Target, thioredoxin TrxC from Hyphomicrobiales: MSGPTLFTCASCGRKNRAPEGKPLEAARCGVCKTPLFADHPADVDEATFKRIAGGDDLPVVVDVWAPWCGPCRTMAPAFAQAAETMKGRMRFIKVNADTAPGLMQAYGIQGIPTMLMFKGGTLVNRVSGALPAGQIVSWASQGA

Starting nanobody (VHH): EVQLVESGGGLVQAGGSLRLSCVASGITLADSVNAWYRQPPGNERDWVATIFRGEIFYADSVKGRFTVSRDNAKNTLYLQMNSLEPEDTATYYCWDFRARIWGQGTLVTVSS

Here is the predicted structure of the unmutated complex.
């Protein structure tokens, strides 16, 4: 019916296959040995964002944030909780707006935090402003 | 045909209670993402609560007063609303991930 589920390593950018019969959170990248699923959403650079959003088999939720942004820091625990709740259904990553000007321009992001959702390389949902975990879960499910 | 049908709305005095129902047909609510939203008159739809994988999340404005439950045998999502306030006046909608649709809504009016 379906082929293997493919994941891009957030650390080195290499694609990995989901291990059969083992929890995804236990899997490590075959190249760099970094856990494929960390205990919180990975903070990735713009190049890695493009690989994950364009190449992963699961829907991808992206939190665009910056260290100077108070509401972004307030949302971070909620984003992590939503990622844990949706584990196995969606992938959650973070991108620092200060180091991702191409992403900001490409999607017309004028305020942060902004969440973007991708399915099959296509933007399918977006929302600006800090949201609590349950609202993130509901919002993400509407895009999937 | 897939449908979500909300019911249980009405006029209630402040401090009162109502229980809303969302009956699904054509799909199964169990193990799906289910949510309640509300739309106050003249305003955008606001998130109220989400249930998924045994976890239930509430908006701060309703926490402690509203309770979500699901009866899988009846394929029905519930919203128990206690200690209602005039600010809870809205049309209440349910949503389901598998159906990817909203219900038609049920109006709740809370009078002073």
């Amino acid at each position: 019916m379906s082929g293997p589920t493919l994941f891009t390593c957030a650390s080195c950018g290499r694609k990995n296959r989901a291990p059969e019969g083992k929890p995804l959170e236990a899997a490590r990248c075959g190249v760099c040995k970094t856990p494929l699923f960390a205990d919180h959403p990975a903070d990735v650079d713009e190049a890695t964002f493009k690989r994950i959003a364009g190449g992963d088999d699961l829907p991808v939720v992206v939190d665009v944030w910056a260290p100077w942004c108070g509401p972004c820091r307030t949302m971070a625990p909620a984003f992590a909780q939503a990622a844990e709740t949706m584990k196995g259904r969606m992938r959650f990553i973070k991108v620092n707006a200060d180091t991702a000007p191409g992403l900001m321009q490409a999607y017309g992001i004028q305020g942060i935090p902004t969440m973007l959702m991708f399915k099959g390389g296509t933007l399918v949902n977006r929302v600006s402003g800090a949201l609590p975990a349950g609202q993130i879960v509901s919002w993400a499910s509407q895009g999937a | 045909e897939v449908q979500l049908v909300e019911s249980g709305g009405g006029l209630v005095q402040a401090g009162g209670s109502l229980r809303l129902s969302c009956v699904a047909s054509g799909i199964t609510l169990a193990d799906s993402v289910n949510a309640w939203y509300r739309q106050p008159p003249g305003n955008e739809r606001d998130w109220v609560a989400t249930i998924f994988r045994g976890e239930i999340f509430y908006a701060d404005s309703v926490k402690g007063r509203f309770t979500v439950s699901r009866d899988n045998a009846k394929n029905t999502l519930y919203l128990q609303m206690n200690s209602l306030e005039p600010e809870d006046t809205a049309t209440y909608y349910c949503w389901d991930f598998r159906a990817r649709i909203w219900g038609q809504g049920t109006l709740v009016t809370v009078s002073s």

The site on the target took in helical residues E25, Q81, T85, M86, A133, G134, Q135, V137, S138, W139, S141 and Q142, and loop residues K87, R89, M90, P132 and A144. The nanobody met it with its CDRs and framework residues Y37, W47 and W102. Numbering is sequential along each chain and follows no antibody scheme.

All structures, and all verdicts on whether binding rose, fell or held, came from computation rather than measurement. Each mutant was built from and compared with the current lead, initially the starting nanobody.

## Mutant 1: F57K

F57K, in CDR2, was computed to be strongly unfavorable. The phenylalanine had rested against target Q81, A133 and G134, whereas the lysine mutant could not be placed with confidence. A flexible, charged chain is probably a poor cover for the flat patch that alanine and glycine leave on a helix.

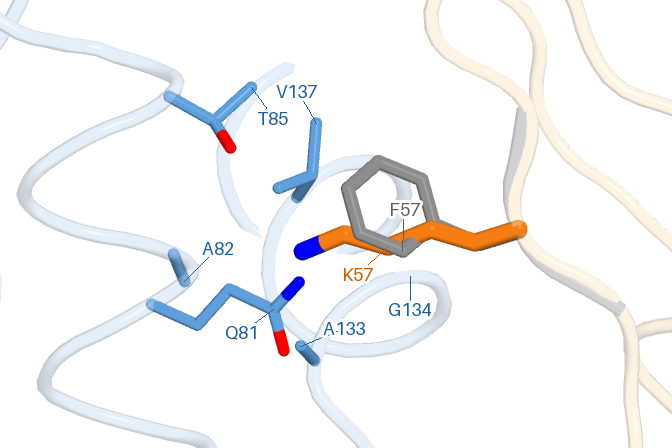
F57K laid onto the earlier pose near target Q81, A133 and G134, with the old side chain gray, the new one orange and target residues blue. These views use one predicted model apiece and draw its polar contacts as dashes; the description keeps to bonds found in a majority of the models.

## Mutant 2: F97K and R100Q

The CDR3 pair F97K and R100Q came out ahead in the prediction and became the current lead. F97 had touched target S141 and A144; lysine kept only S141. R100 had hydrogen-bonded to the backbone of target A144 while lying near the positive target K119. Glutamine bonded to the S141 backbone instead and removed that clash of charges. This may have helped, though the comparison could not separate the two replacements.

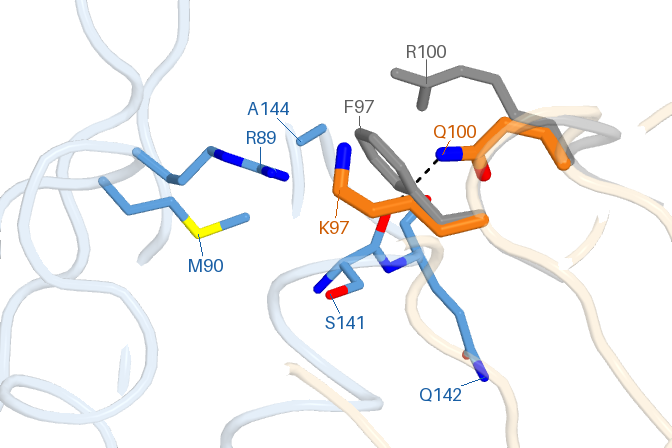
F97K and R100Q beside target S141, Q142 and A144.

## Mutant 3: F57Y

F57Y scored far below the current lead. Tyrosine only adds a hydroxyl to the ring that lay on target Q81, A133 and G134, yet no reliable pose emerged. The extra polar group may have been hard to accommodate there.

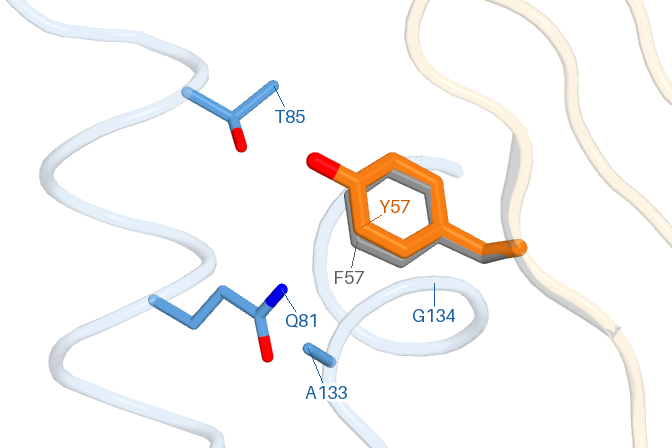
F57Y overlaid on the earlier pose, with target Q81, T85, A133 and G134.

## Mutant 4: K97Y

With K97Y in CDR3, the nanobody came out behind in the prediction. Lysine had touched only target S141, while tyrosine also reached M90 and A144, and binder V33 picked up target V137. The broader packing did not explain the setback.

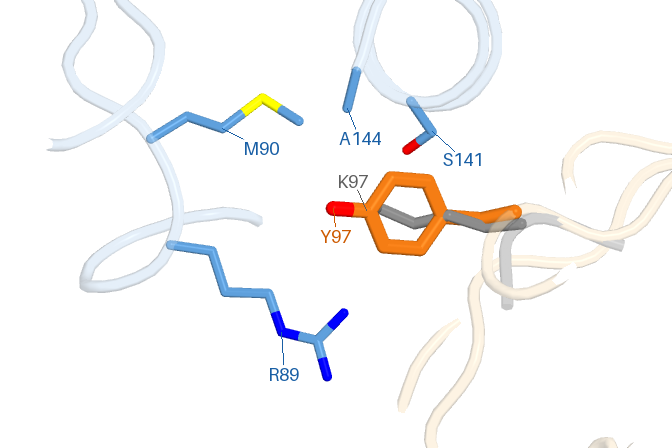
K97Y among target R89, M90, S141 and A144.

## Mutant 5: F57T

The replacement F57T was computed to be highly unfavorable, and the binder's placement became uncertain. Threonine is short and partly polar, so it presumably could not span target Q81, A133 and G134 as the ring had.

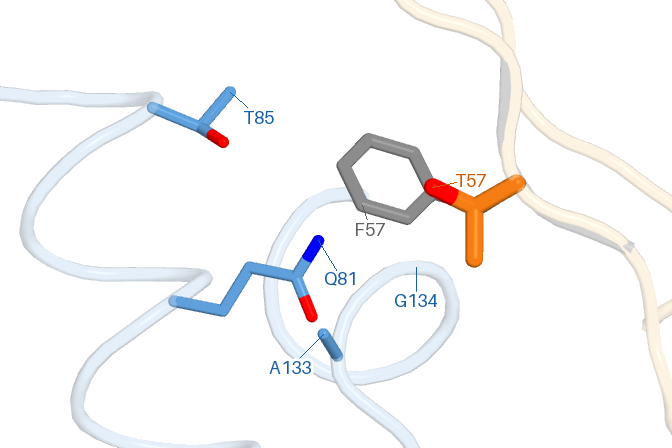
F57T superimposed on the earlier pose beside target Q81, T85, A133 and G134.

## Mutant 6: R53H and F57Y

Together, the CDR2 replacements R53H and F57Y scored far below the current lead, with no dependable model of the complex. R53 had hydrogen-bonded to the backbone of target T85 and K87, close to the like-charged R89. F57Y had already unsettled the pose alone, so little could be learned about histidine.

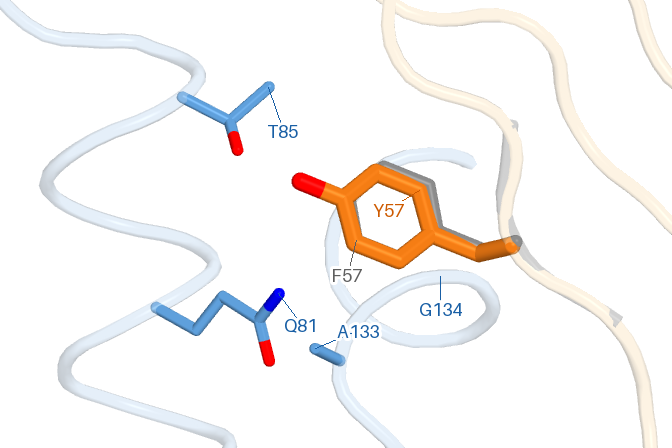
F57Y from this pair, laid onto the earlier pose near target Q81, A133 and G134.

## Mutant 7: F52P and Q100G

Combining F52P in CDR2 with Q100G in CDR3 put the mutant far behind in the prediction and left its pose unresolved. F52 had lain against target T85, M86 and R89, and Q100 had bonded to the target's S141 backbone. Proline constrains a loop and glycine removes the side chain, so either could have been responsible.

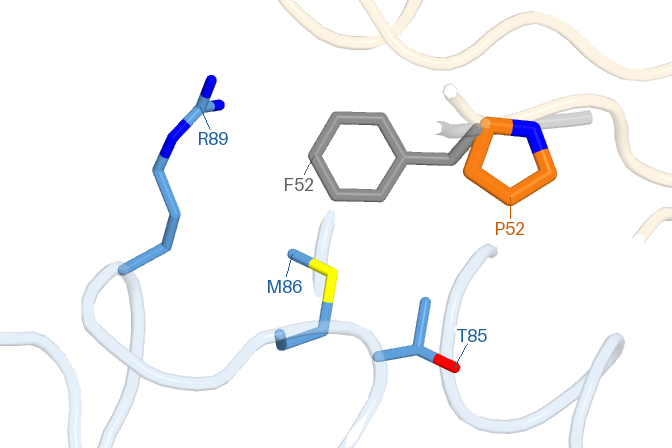
F52P overlaid on the earlier pose by target T85, M86 and R89.

## Mutant 8: F57L

F57L was computed to be strongly unfavorable and gave no trustworthy pose. Leucine is hydrophobic but lacks a flat face, which suggested that the patch at target Q81, A133 and G134 needed the ring's shape as well as its nonpolar character.

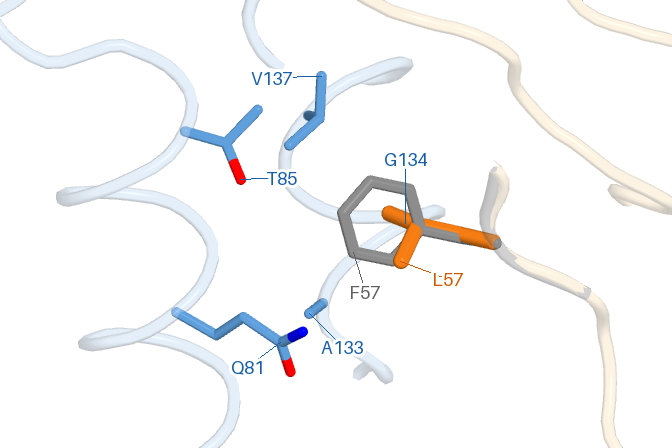
F57L superimposed on the earlier pose among target Q81, T85, A133, G134 and V137.

## Mutant 9: F52Y

F52Y scored below the current lead. Tyrosine kept the phenylalanine's contacts with target T85 and M86 but lost R89. Its hydroxyl found no hydrogen bond on the target, so it apparently added bulk for no return.

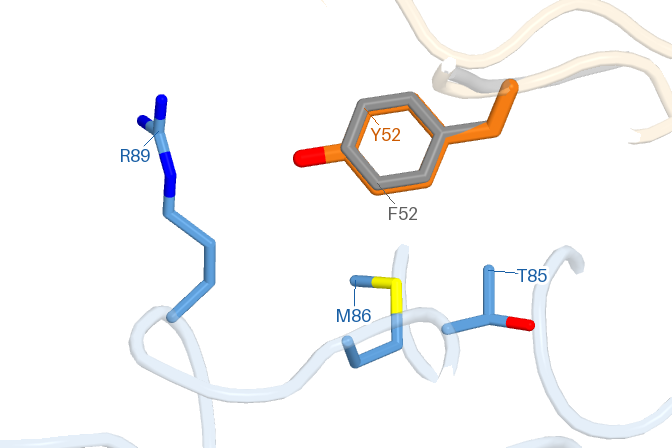
F52Y next to target T85, M86 and R89.

## Mutant 10: K97F

The reversion K97F came out far behind in the prediction. Phenylalanine added target A144 to the lysine's S141 contact, while binder W95 lost its hold on S141. Because Q100 stayed in place, this isolated a preference for lysine at 97. Both aromatics did worse despite touching more, so a flexible, charged chain may better suit the area by the target's C-terminus.

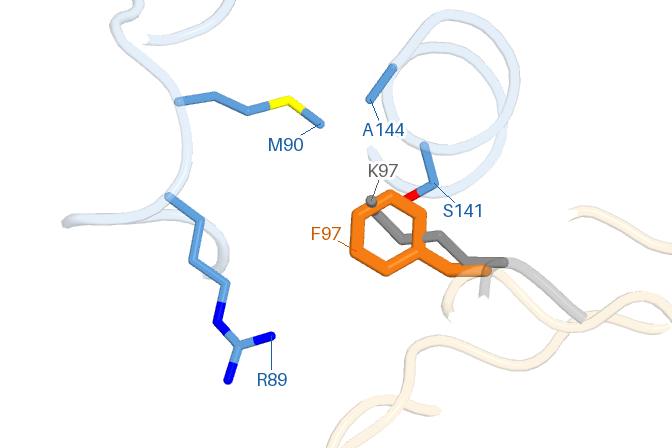
K97F with target R89, M90, S141 and A144.

## Mutant 11: F52V

F52V was computed to be favorable and was carried forward as the current lead. Valine gave up the ring's contacts with target M86 and R89, kept T85 and gained V137. A compact, branched side chain plausibly fitted between the two target helices better than either aromatic.

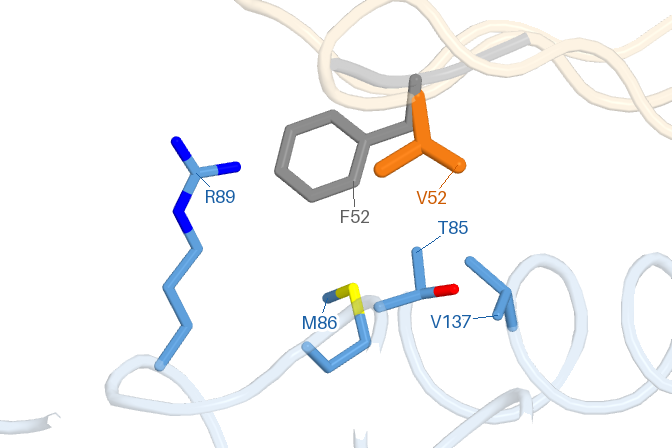
F52V amid target T85, M86, R89 and V137.

## Mutant 12: F57Y

Repeated alongside V52, F57Y scored below the current lead. F57 had been packing against target Q81, T85, A133 and G134. This time tyrosine gave a usable pose and hydrogen-bonded to Q81 and T85, but it no longer packed against T85, and binder V33 lost target S141. The new bonds seemingly did not repay the lost packing and the cost of taking a hydroxyl out of water.

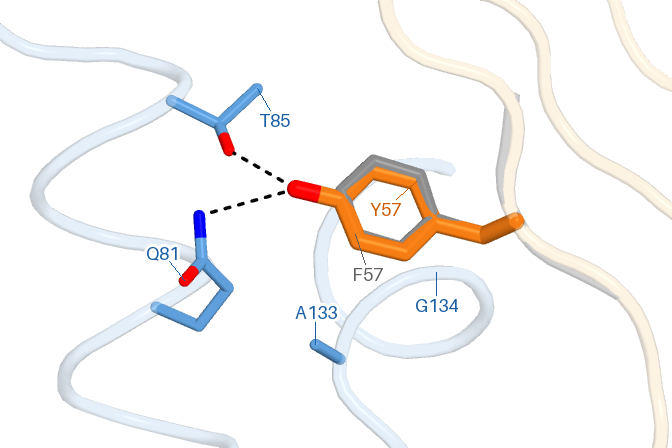
F57Y beside target Q81, T85, A133 and G134.

## Mutant 13: T50V and E55D

The CDR2 pair T50V and E55D was computed to be highly unfavorable, with no convincing placement on the target. T50 had packed against target G134 and hydrogen-bonded to its backbone, and E55 had bonded to target T85. Valine lacks the hydroxyl and aspartate has a shorter reach, so either bond, or both, may have been missed.

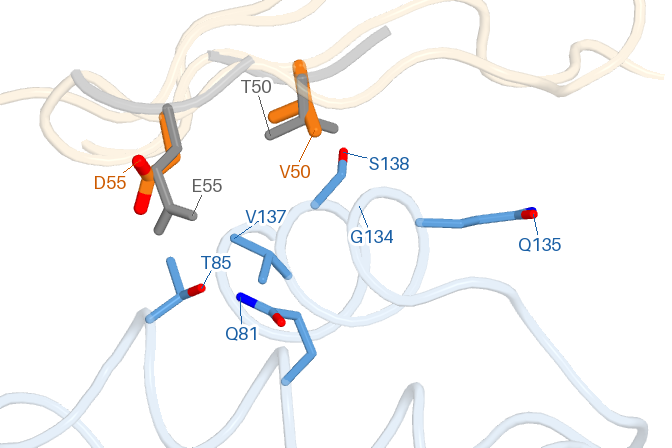
T50V and E55D laid onto the earlier pose near target T85, G134 and S138.

## Mutant 14: V33L

V33L, in CDR1, came out about level in the prediction and was not kept. Leucine touched target S141 just as valine had, while binder V52 lost target V137. The extra carbon appeared to be tolerated without offering anything.

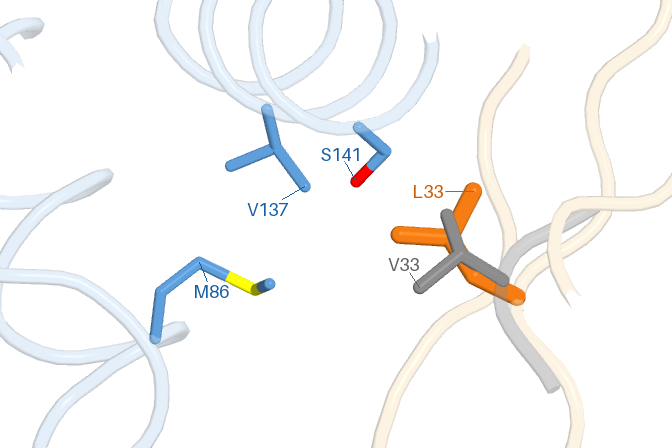
V33L by target M86, V137 and S141.

## Mutant 15: V33L and F57K

Pairing V33L with F57K left the mutant far behind in the prediction and without a credible pose. V33L alone had been neutral, which pointed to the lysine and the loss of the ring over target Q81, T85, A133 and G134.

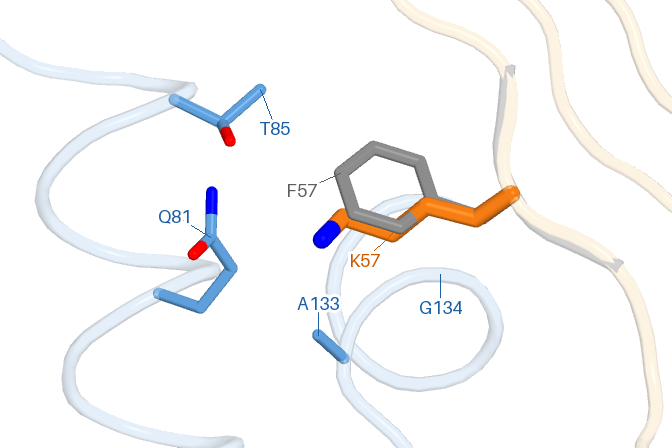
F57K from this pair, overlaid on the earlier pose at target Q81, T85, A133 and G134.

## Mutant 16: T50V and E55V

T50V with E55V scored far below the current lead, and the complex could not be modelled reliably. Neither valine side chain could supply the former hydrogen bonds to target G134 and T85. T50V was shared with mutant 13 but never tested alone, so its part remained uncertain.

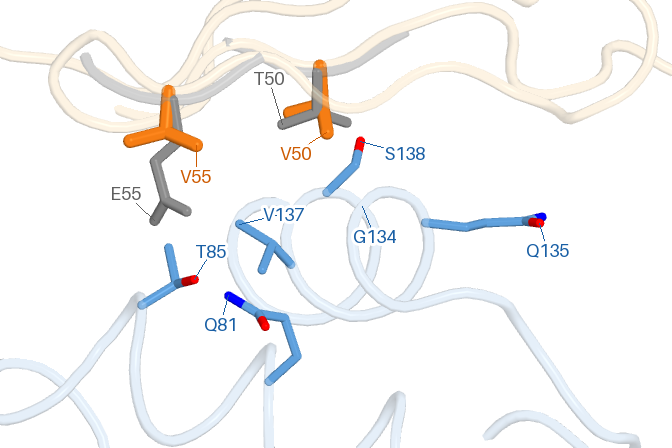
T50V and E55V superimposed on the earlier pose near target T85, G134 and S138.

## Mutant 17: R53S and Q100R

R53S together with Q100R was computed to be strongly unfavorable. In the current lead, R53 formed a salt bridge with target E25, bonded to the backbone of T85 and K87, and packed against R89 despite their like charges. Serine made only a hydrogen bond to R89. At binder position 100, arginine traded glutamine's contacts with target S141 and Q142 for a bond to the A144 backbone, and brought positive charge back near K119. Either change could have been costly.

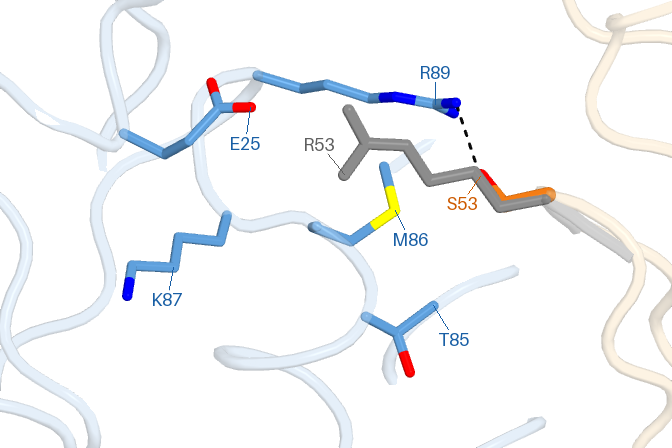
R53S with target E25, T85, K87 and R89.

## Mutant 18: T50H and V52L

The combination of T50H and V52L came out far behind in the prediction, its pose undetermined. Both replacements enlarged small residues lying against the target, T50 at G134 and V52 at T85 and V137. Crowding was a plausible cause, but it could not be pinned on either.

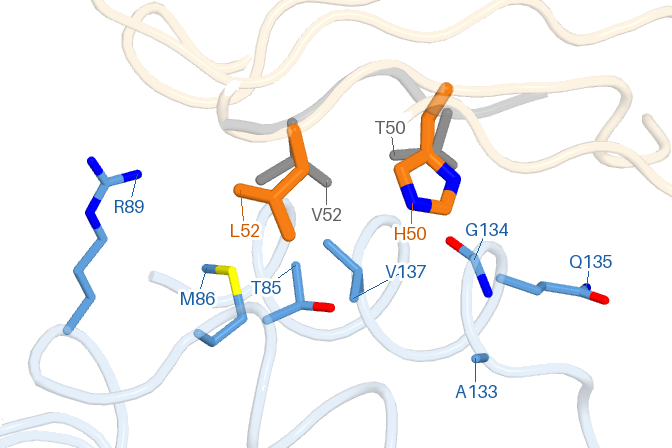
T50H and V52L laid onto the earlier pose around target T85, G134 and V137.

## The final design and what the target favored

The best design was mutant 11, carrying F52V, K97 and Q100. It had a confidently modelled interface and came out far ahead of the starting nanobody in the prediction.

Final sequence: EVQLVESGGGLVQAGGSLRLSCVASGITLADSVNAWYRQPPGNERDWVATIVRGEIFYADSVKGRFTVSRDNAKNTLYLQMNSLEPEDTATYYCWDKRAQIWGQGTLVTVSS

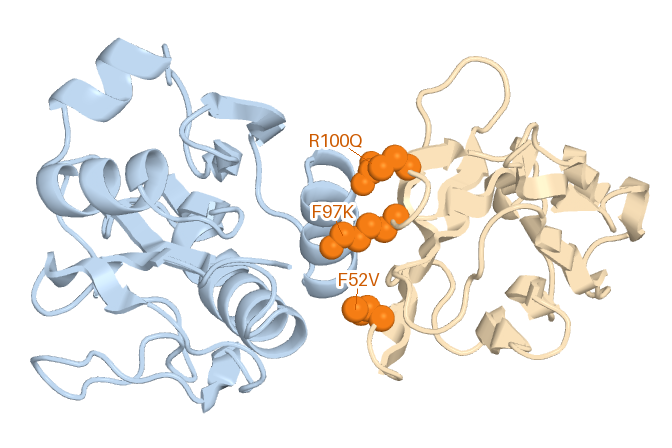
The whole final complex, with the target pale blue, the binder pale orange and side chains that differ from the start as orange spheres.

The predictions favored phenylalanine at binder position 57, covering target Q81, T85, A133 and G134, and a compact valine at 52, between target T85 and V137. Near target S141 they preferred lysine at 97 and accepted valine or leucine at 33. Binder Y37, W47 and W95 lined the target stretch from P132 to Q142 but were never varied.

On weaker evidence, from paired replacements only, they favored keeping the binder's polar anchors: T50 for the target's G134 backbone, R53 for E25 and the T85 and K87 backbone, E55 for T85, and a neutral Q100 for the S141 backbone. They argued against aromatics at 52 or 97, any of the tested substitutes for F57, even tyrosine, and possibly positive charge near target K119.